The target was an AidB-like (alkylation response) acyl-CoA dehydrogenase from Actinomycetes, possibly a single domain of the protein. The site was an almost entirely helical surface mixing small, aromatic and charged side chains.

Target sequence: MPQERLGAAVYGIAHARQILDETLEYTKERTAFGQPIGAFQHNKFLLAELVTKAEVTQAFVDEAVLAHTTGELSAVDAAKAKYWASDVQNEILDHCVQLYGGYGYMNEYRVARAWKDARVNRIWAGSNEIMKELIGRDLGL

Starting minibinder, 72 residues: MSRSKFSRREIRREKRALRREFVRKVDEIPEAILAQAESMSPEEFEEAQRAGQQIALEEYIELLEAMRALEQ

Predicted structure:
């Protein structure tokens, strides 16, 4: 159902963006070798990439939501939004866990809890494998 | 055309606050469903997740309308 798939998409990207915001603040506060860990070039470039991917994904999902409110969202476009947003969500959270280091898997931290919840989002509302099957059929495959 | 009376910084701050509230409202849905998954039939589990995703979508449409109103 398109509504269900859009629900997973809007949740997935909002969840990822909130955790990424929290992780960004963490990287500004935690230091190593005399500077914040976010200032090391590898981490800076990673965070820039994740923020950009989140913003691109948000724009795509918002367009799908607007099409839904006017009755113009196809089932295939809903499948695209759902699978992409949930995969981006999981990708972002995997990196956030890595940036937290030893704290990233522990349930007492929001990122660890979010990471566990994000795994379910790839399965719910039609698994991402089912979403890709729908898209493939639309391509004539 | 937009005639916003707020600065770009104020608009970004308010949008971020609205997104946080959205996540707070819907963040419990996956965890609540998973906590009871072992006591659910497959049909009950599917209905619970469908209902949860519909709530998330309805809340997000309200959020999107609120964020667009900030641009007015």
């Amino acid at each position: 159902m398109p509504q269900e798939r859009l629900g997973a998409a809007v949740y997935g990207i909002a969840h990822a963006r909130q955790i990424l915001d929290e992780t960004l603040e963490y990287t500004k506060e935690r230091t190593a070798f005399g500077q914040p860990i976010g200032a090391f070039q590898h981490n800076k470039f990673l965070l820039a990439e994740l923020v950009t991917k989140a913003e691109v994904t948000q724009a795509f999902v918002d367009e799908a939501v607007l099409a839904h409110t006017t009755g113009e969202l196809s089932a295939v476009d809903a499948a695209k939004a759902k699978y992409w947003a949930s995969d981006v969500q999981n990708e972002i959270l995997d990196h956030c866990v890595q940036l937290y280091g030893g704290y990233g898997y522990m349930n007492e931290y929001r990122v660890a809890r979010a990471w566990k919840d994000a795994r379910v989002n790839r399965i719910w509302a039609g698994s991402n494998e089912i979403m890709k099957e729908l898209i493939g059929r639309d391509l004539g495959l | 055309m937009s005639r916003s009376k707020f600065s770009r910084r104020e608009i970004r701050r308010e949008k971020r606050a609205l997104r946080r509230e959205f996540v707070r409202k819907v963040d419990e849905i996956p965890e609540a469903i998973l906590a009871q998954a072992e006591s659910m039939s497959p049909e009950e589990f599917e209905e619970a997740q469908r209902a949860g995703q519909q709530i998330a979508l309805e809340e997000y449409i309200e959020l999107l309308e609120a964020m667009r109103a900030l641009e007015q």

All structures and binding outcomes described here were computed, and none was measured. Each mutant was compared with the parent sequence, the best design up to that point. Edited residues belong to the binder, and the partners they contact belong to the target.

The first mutant, Q54F, replaced a glutamine in binder helix 2 that grazed target Q3. Predicted binding was essentially unchanged. The phenylalanine lay against Q3 and E4, but covering these polar residues apparently offered little, and the edit was not kept.

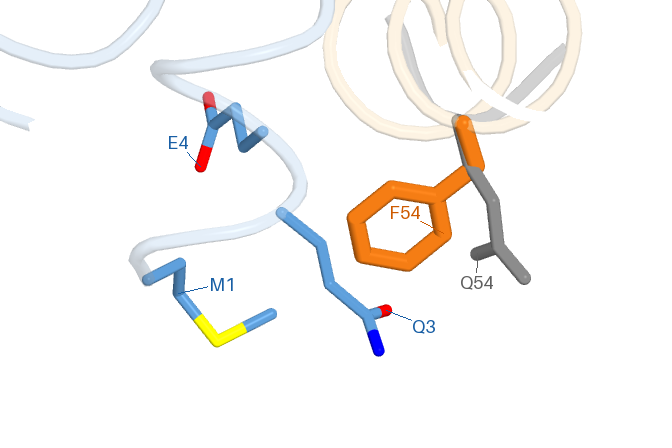
Q54F beside target M1, Q3 and E4, with the old side chain gray, the new one orange and target residues blue. Here and below, any dashes link polar atoms that lie close in one sampled model; only those that persist from model to model count as bonds in the text.

E31D and I33A were made together in helix 1, where E31 sat near the like-charged target D117 and I33 rested on W124. Predicted binding was reduced. D31 formed salt bridges with R110 and R113, but A33 had no steady contact and binder P30 also left W124. Lost packing may have outweighed the charge pairing, although neither edit was isolated.

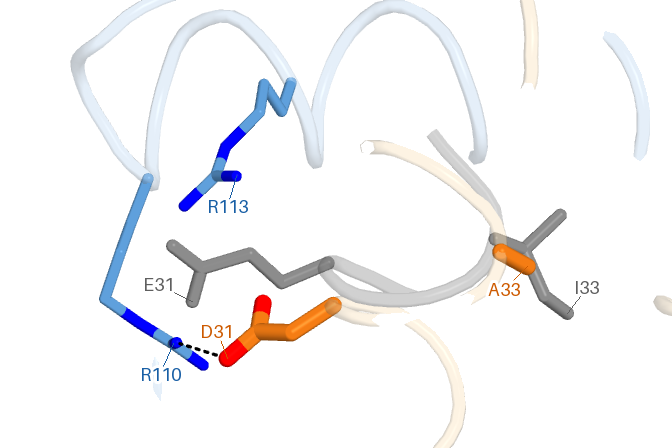
E31D and I33A with target R110 and R113, the old binder overlaid on the new pose.

Q54N and L57I altered the lightly engaged Q54 and a helix 2 leucine that lay against target Q3, L6 and H68. The pair came out behind in the prediction. The complex could not be modelled with confidence, so no new contacts or cause could be assigned.

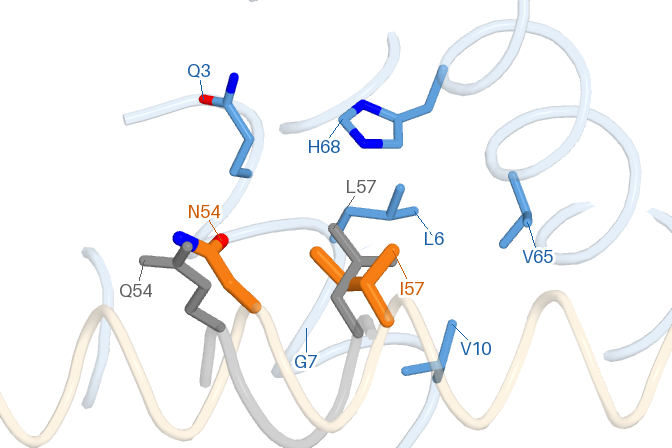
L57I and Q54N near target Q3, L6, G7, V10, V65 and H68.

V23N put a polar amide in place of a helix 1 valine touching target A14 and Q18. The modelled interface improved greatly, and this mutant became the parent sequence. N23 kept the same partners, while binder R24 gained a backbone hydrogen bond to Q18, V26 reached A14 and D27 reached Q18. Binder P30 and I33 left W124, and L34 left V120. The gain therefore seemed to reflect a reseating of the helix.

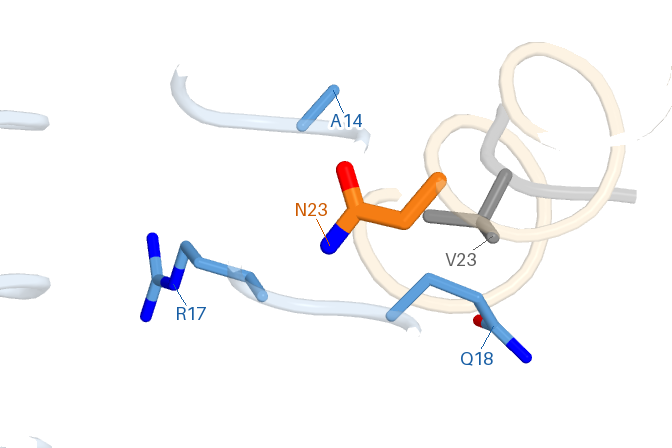
V23N with target A14, R17 and Q18, the old binder overlaid on the new pose.

I11V shortened a helix 1 residue that had no steady contact with the target. Predicted binding was stronger, and the edit was carried forward. V11 also stayed clear of the target, though binder V26 now touched H15. Any effect was presumably indirect.

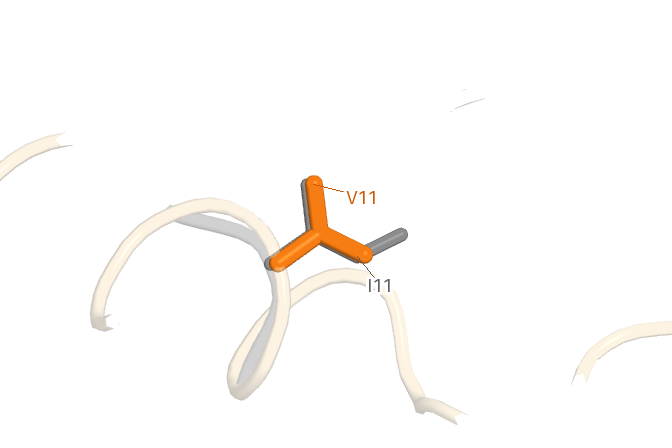
I11V, with no target residue close enough to be drawn.

F45D exchanged a helix 2 phenylalanine, by then resting on target W124, for a carboxylate. Predicted binding was much weaker. The aspartate found no stable partner, suggesting that a small charged group could not replace the ring on this hydrophobic patch.

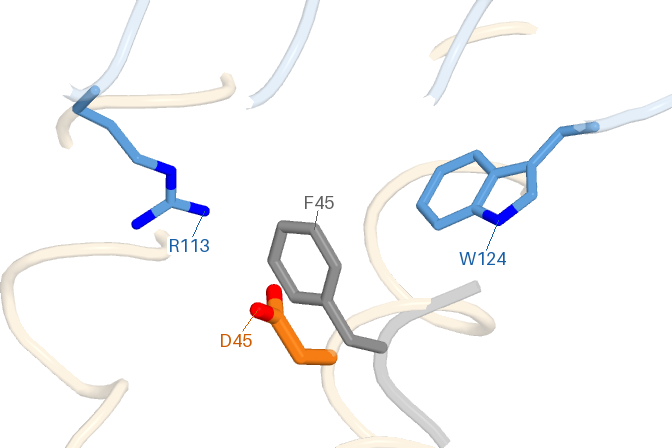
F45D near target R113 and W124.

E46K reversed the charge of the next residue, which also leaned on target W124. The modelled interface deteriorated sharply. K46 still touched W124, but binder V26 lost H15, E31 lost its packing on R113 and Q54 lost a hydrogen bond to the Q3 backbone. The local contacts did not explain these wider changes.

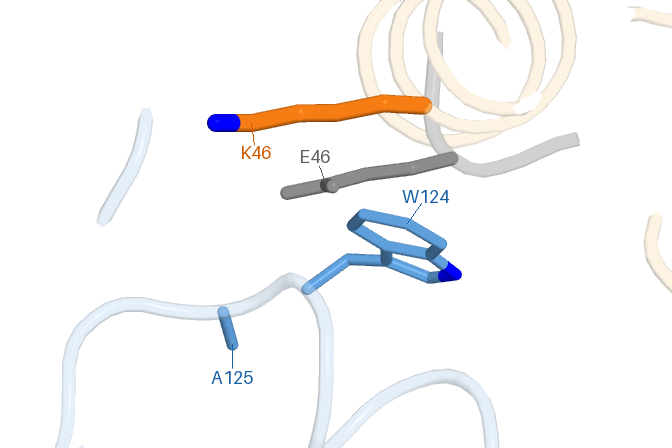
E46K beside target W124 and A125.

R24H and Q53R changed one residue in each helix. R24 brushed target Q18, while Q53 covered G7, A8 and Y11 and hydrogen-bonded to N121. Together the edits were predicted to weaken binding. H24 settled against Q18 and R53 kept the glutamine's partners. Contacts with H15, Q3 and L66 were lost elsewhere, perhaps through a shift in pose that could not be traced to either edit.

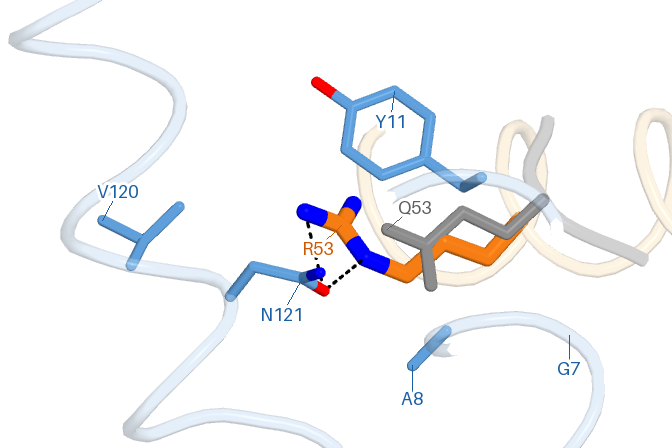
Q53R with target G7, A8, Y11, V120 and N121.

R50A and Y60A truncated two helix 2 side chains. R50 formed a salt bridge with target E4, and Y60 lay across V10, D62 and V65 with hydrogen bonds to Q58 and D62. Predicted binding stayed about level, and the parent sequence was retained. A50 touched W124 and A60 kept only V10. New packing of binder A56 on Y11 and L57 on V65 may have offset the losses.

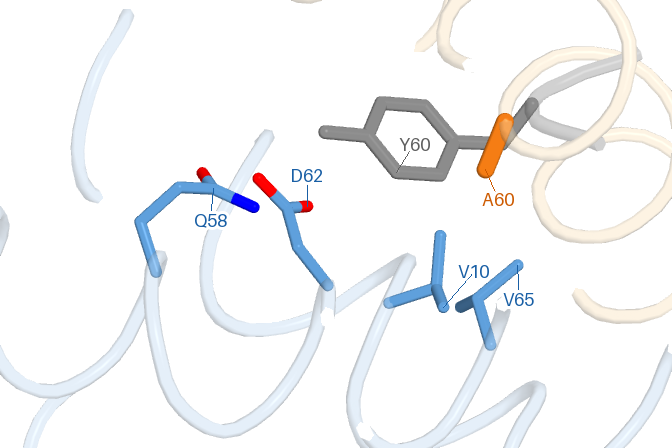
Y60A with target V10, Q58, D62 and V65.

E31M removed the charge from a glutamate that now formed a salt bridge with target R113 while remaining close to D117. This mutant came out far behind in the prediction. Methionine only skimmed D117, and contacts with H15, Q3 and G7 were lost elsewhere. Pairing with arginine probably mattered more than relieving repulsion from D117.

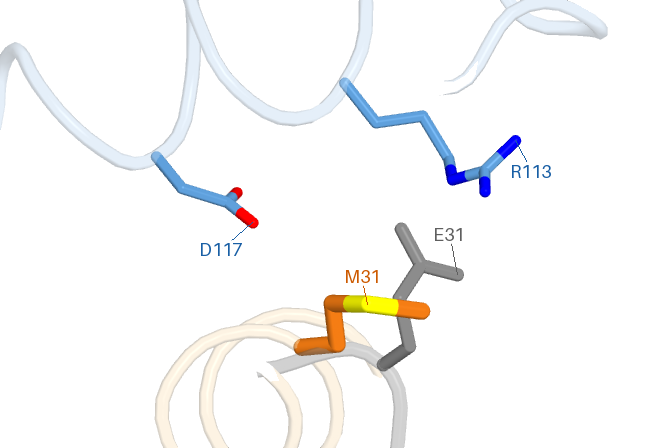
E31M between target R113 and D117.

Q54H revisited a glutamine that, in this parent sequence, hydrogen-bonded to target Q3, including its backbone. Predicted binding was strongly reduced. Histidine made only marginal contact with Q3 and probably could not reproduce those bonds. The earlier tolerance of phenylalanine came in a design that lacked them.

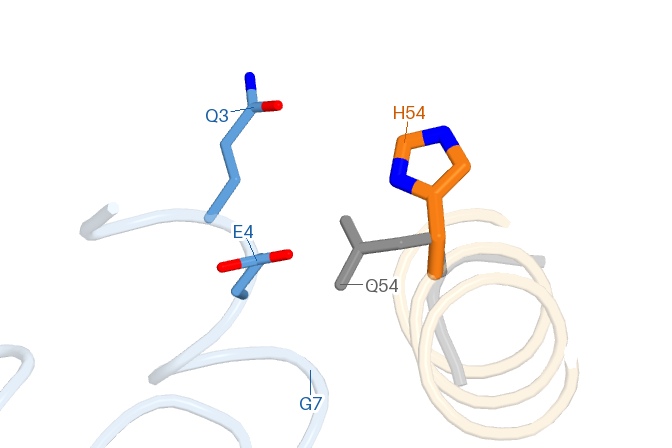
Q54H near target Q3, E4 and G7.

P30V and E31D replaced a helix 1 proline touching target Y11 and D117, and the glutamate paired with R113. Predicted binding was improved, and both edits entered the parent sequence. V30 added contact with H15, while D31 paired with R110 and was no longer close to D117. Valine may also have regularized the helix. E31D had fared differently alongside I33A, so its own contribution remained uncertain.

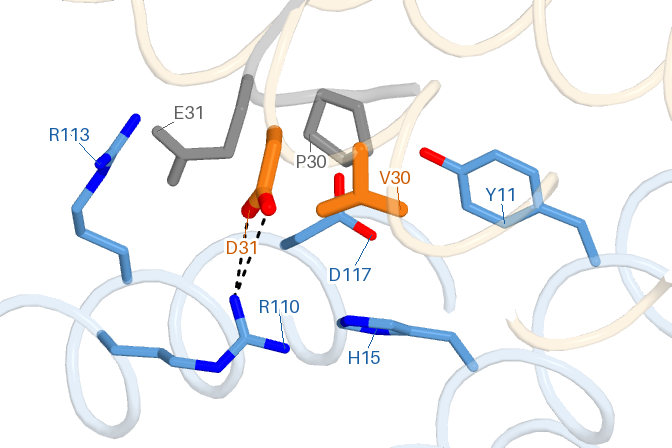
P30V and E31D with target Y11, H15, R110, R113 and D117.

N23F and V30A enlarged the residue on target A14 and trimmed the one on Y11, H15 and D117. There was no clear change in predicted binding, and neither edit was adopted. F23 spread over A14, R17 and Q18, whereas A30 retained only H15. Gains and losses may have cancelled.

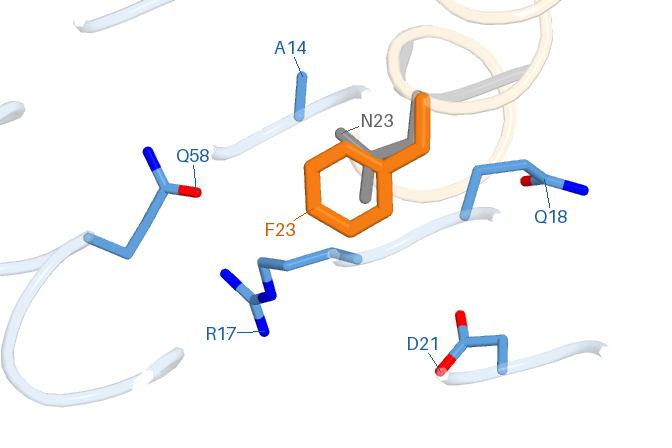
N23F with target A14, R17, Q18, D21 and Q58.

D27A and P42D removed an acid from helix 1 and added one to helix 2. D27 touched target H15 and Q18, hydrogen-bonded to H15 and paired with R110, but lay near the like-charged E22; P42 had no steady contact. The combination was predicted to strengthen binding and became the parent sequence. A27 kept Q18, D42 formed salt bridges with R119 and R122, and the backbones of binder A37 and M40 hydrogen-bonded to R119. Both the new arginine pairing and reduced repulsion could have contributed.

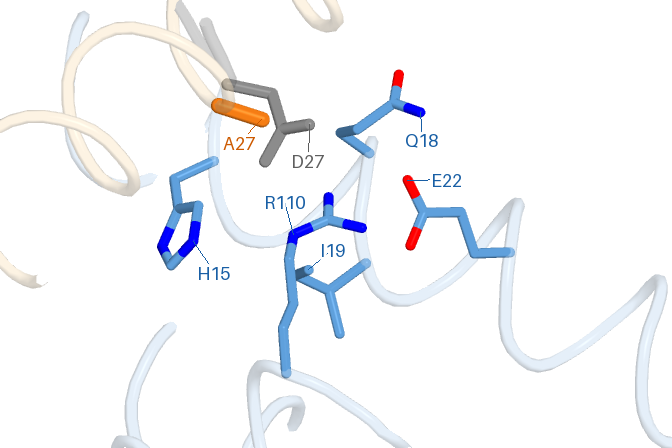
D27A with target H15, Q18, I19, E22 and R110.

L64Q made a polar residue of the helix 2 leucine lying on target V65 and L66. The modelled interface neither improved nor deteriorated appreciably. Q64 held V65 but not L66, suggesting a tolerant edge of the site. The leucine was kept.

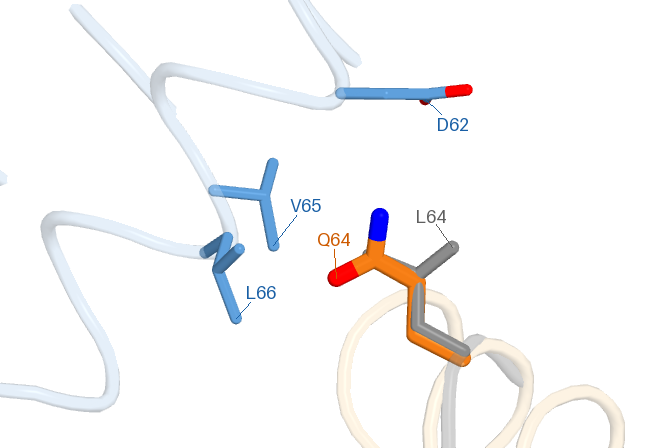
L64Q near target D62, V65 and L66.

I61T placed a smaller, polar side chain where helix 2 met target T69. Predicted binding was about the same, and the parent sequence stood. T61 scarcely reached V65 and T69, so the original packing was either minor or offset by new hydrogen bonds from binder Q49 to Y11 and the S41 backbone to R119.

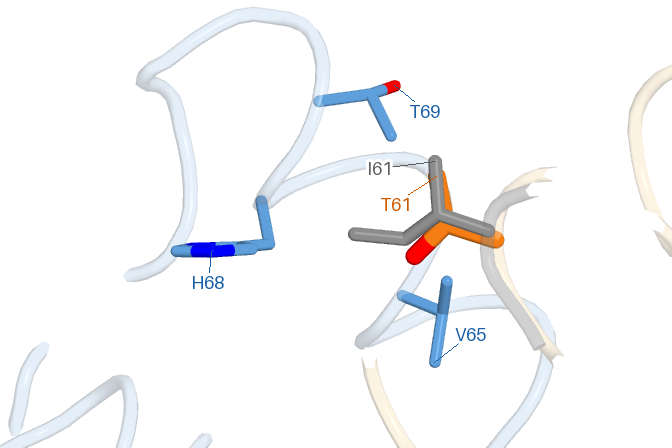
I61T near target V65, H68 and T69.

R19N neutralized a helix 1 arginine that paired with target D62 but sat close to R17. Predicted binding was again little changed, and the edit was set aside. N19 hydrogen-bonded to R17, which, with the relief of repulsion, may have balanced the lost salt bridge.

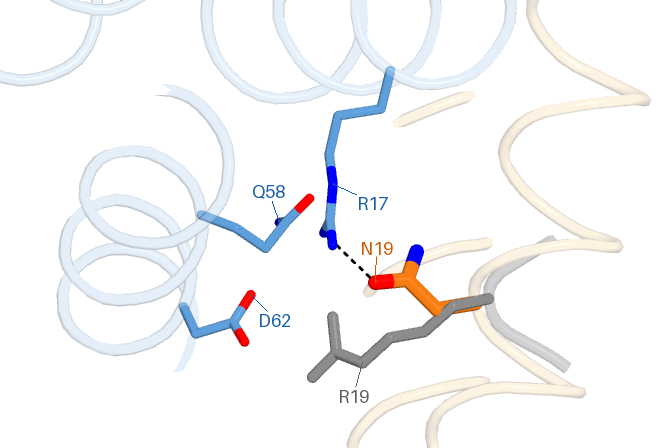
R19N with target R17, Q58 and D62.

The best design overall carried I11V, V23N, D27A, P30V, E31D and P42D. Its interface was modelled with confidence, and its predicted binding was far stronger than that of the starting design.

Final sequence: MSRSKFSRREVRREKRALRREFNRKVAEIVDAILAQAESMSDEEFEEAQRAGQQIALEEYIELLEAMRALEQ

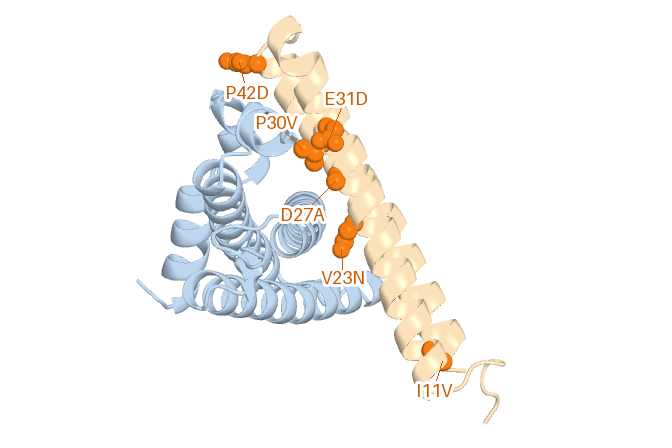
The final complex, with the target pale blue, the binder pale orange and side chains differing from the start as orange spheres.

The predictions favored a binder that covered the target helix from G7 to Q18, using F22, V26, V30, Q53, A56 and L57, with asparagine preferred to valine at binder position 23. They also favored acids facing the target's arginines: binder position 31 toward R110 or R113, and position 42 toward R119 and R122, though the latter was tested only alongside D27A. Binder position 45 suited an aromatic ring, which ended against target R119 and I123, and position 54 suited glutamine where it could hydrogen-bond to target Q3. Binder positions 19, 61 and 64 tolerated neutral polar residues, and 50 and 60 jointly tolerated alanine. The changes most disfavored by the predictions were an acid at binder position 45, lysine at 46, histidine at 54 and loss of the negative charge at 31.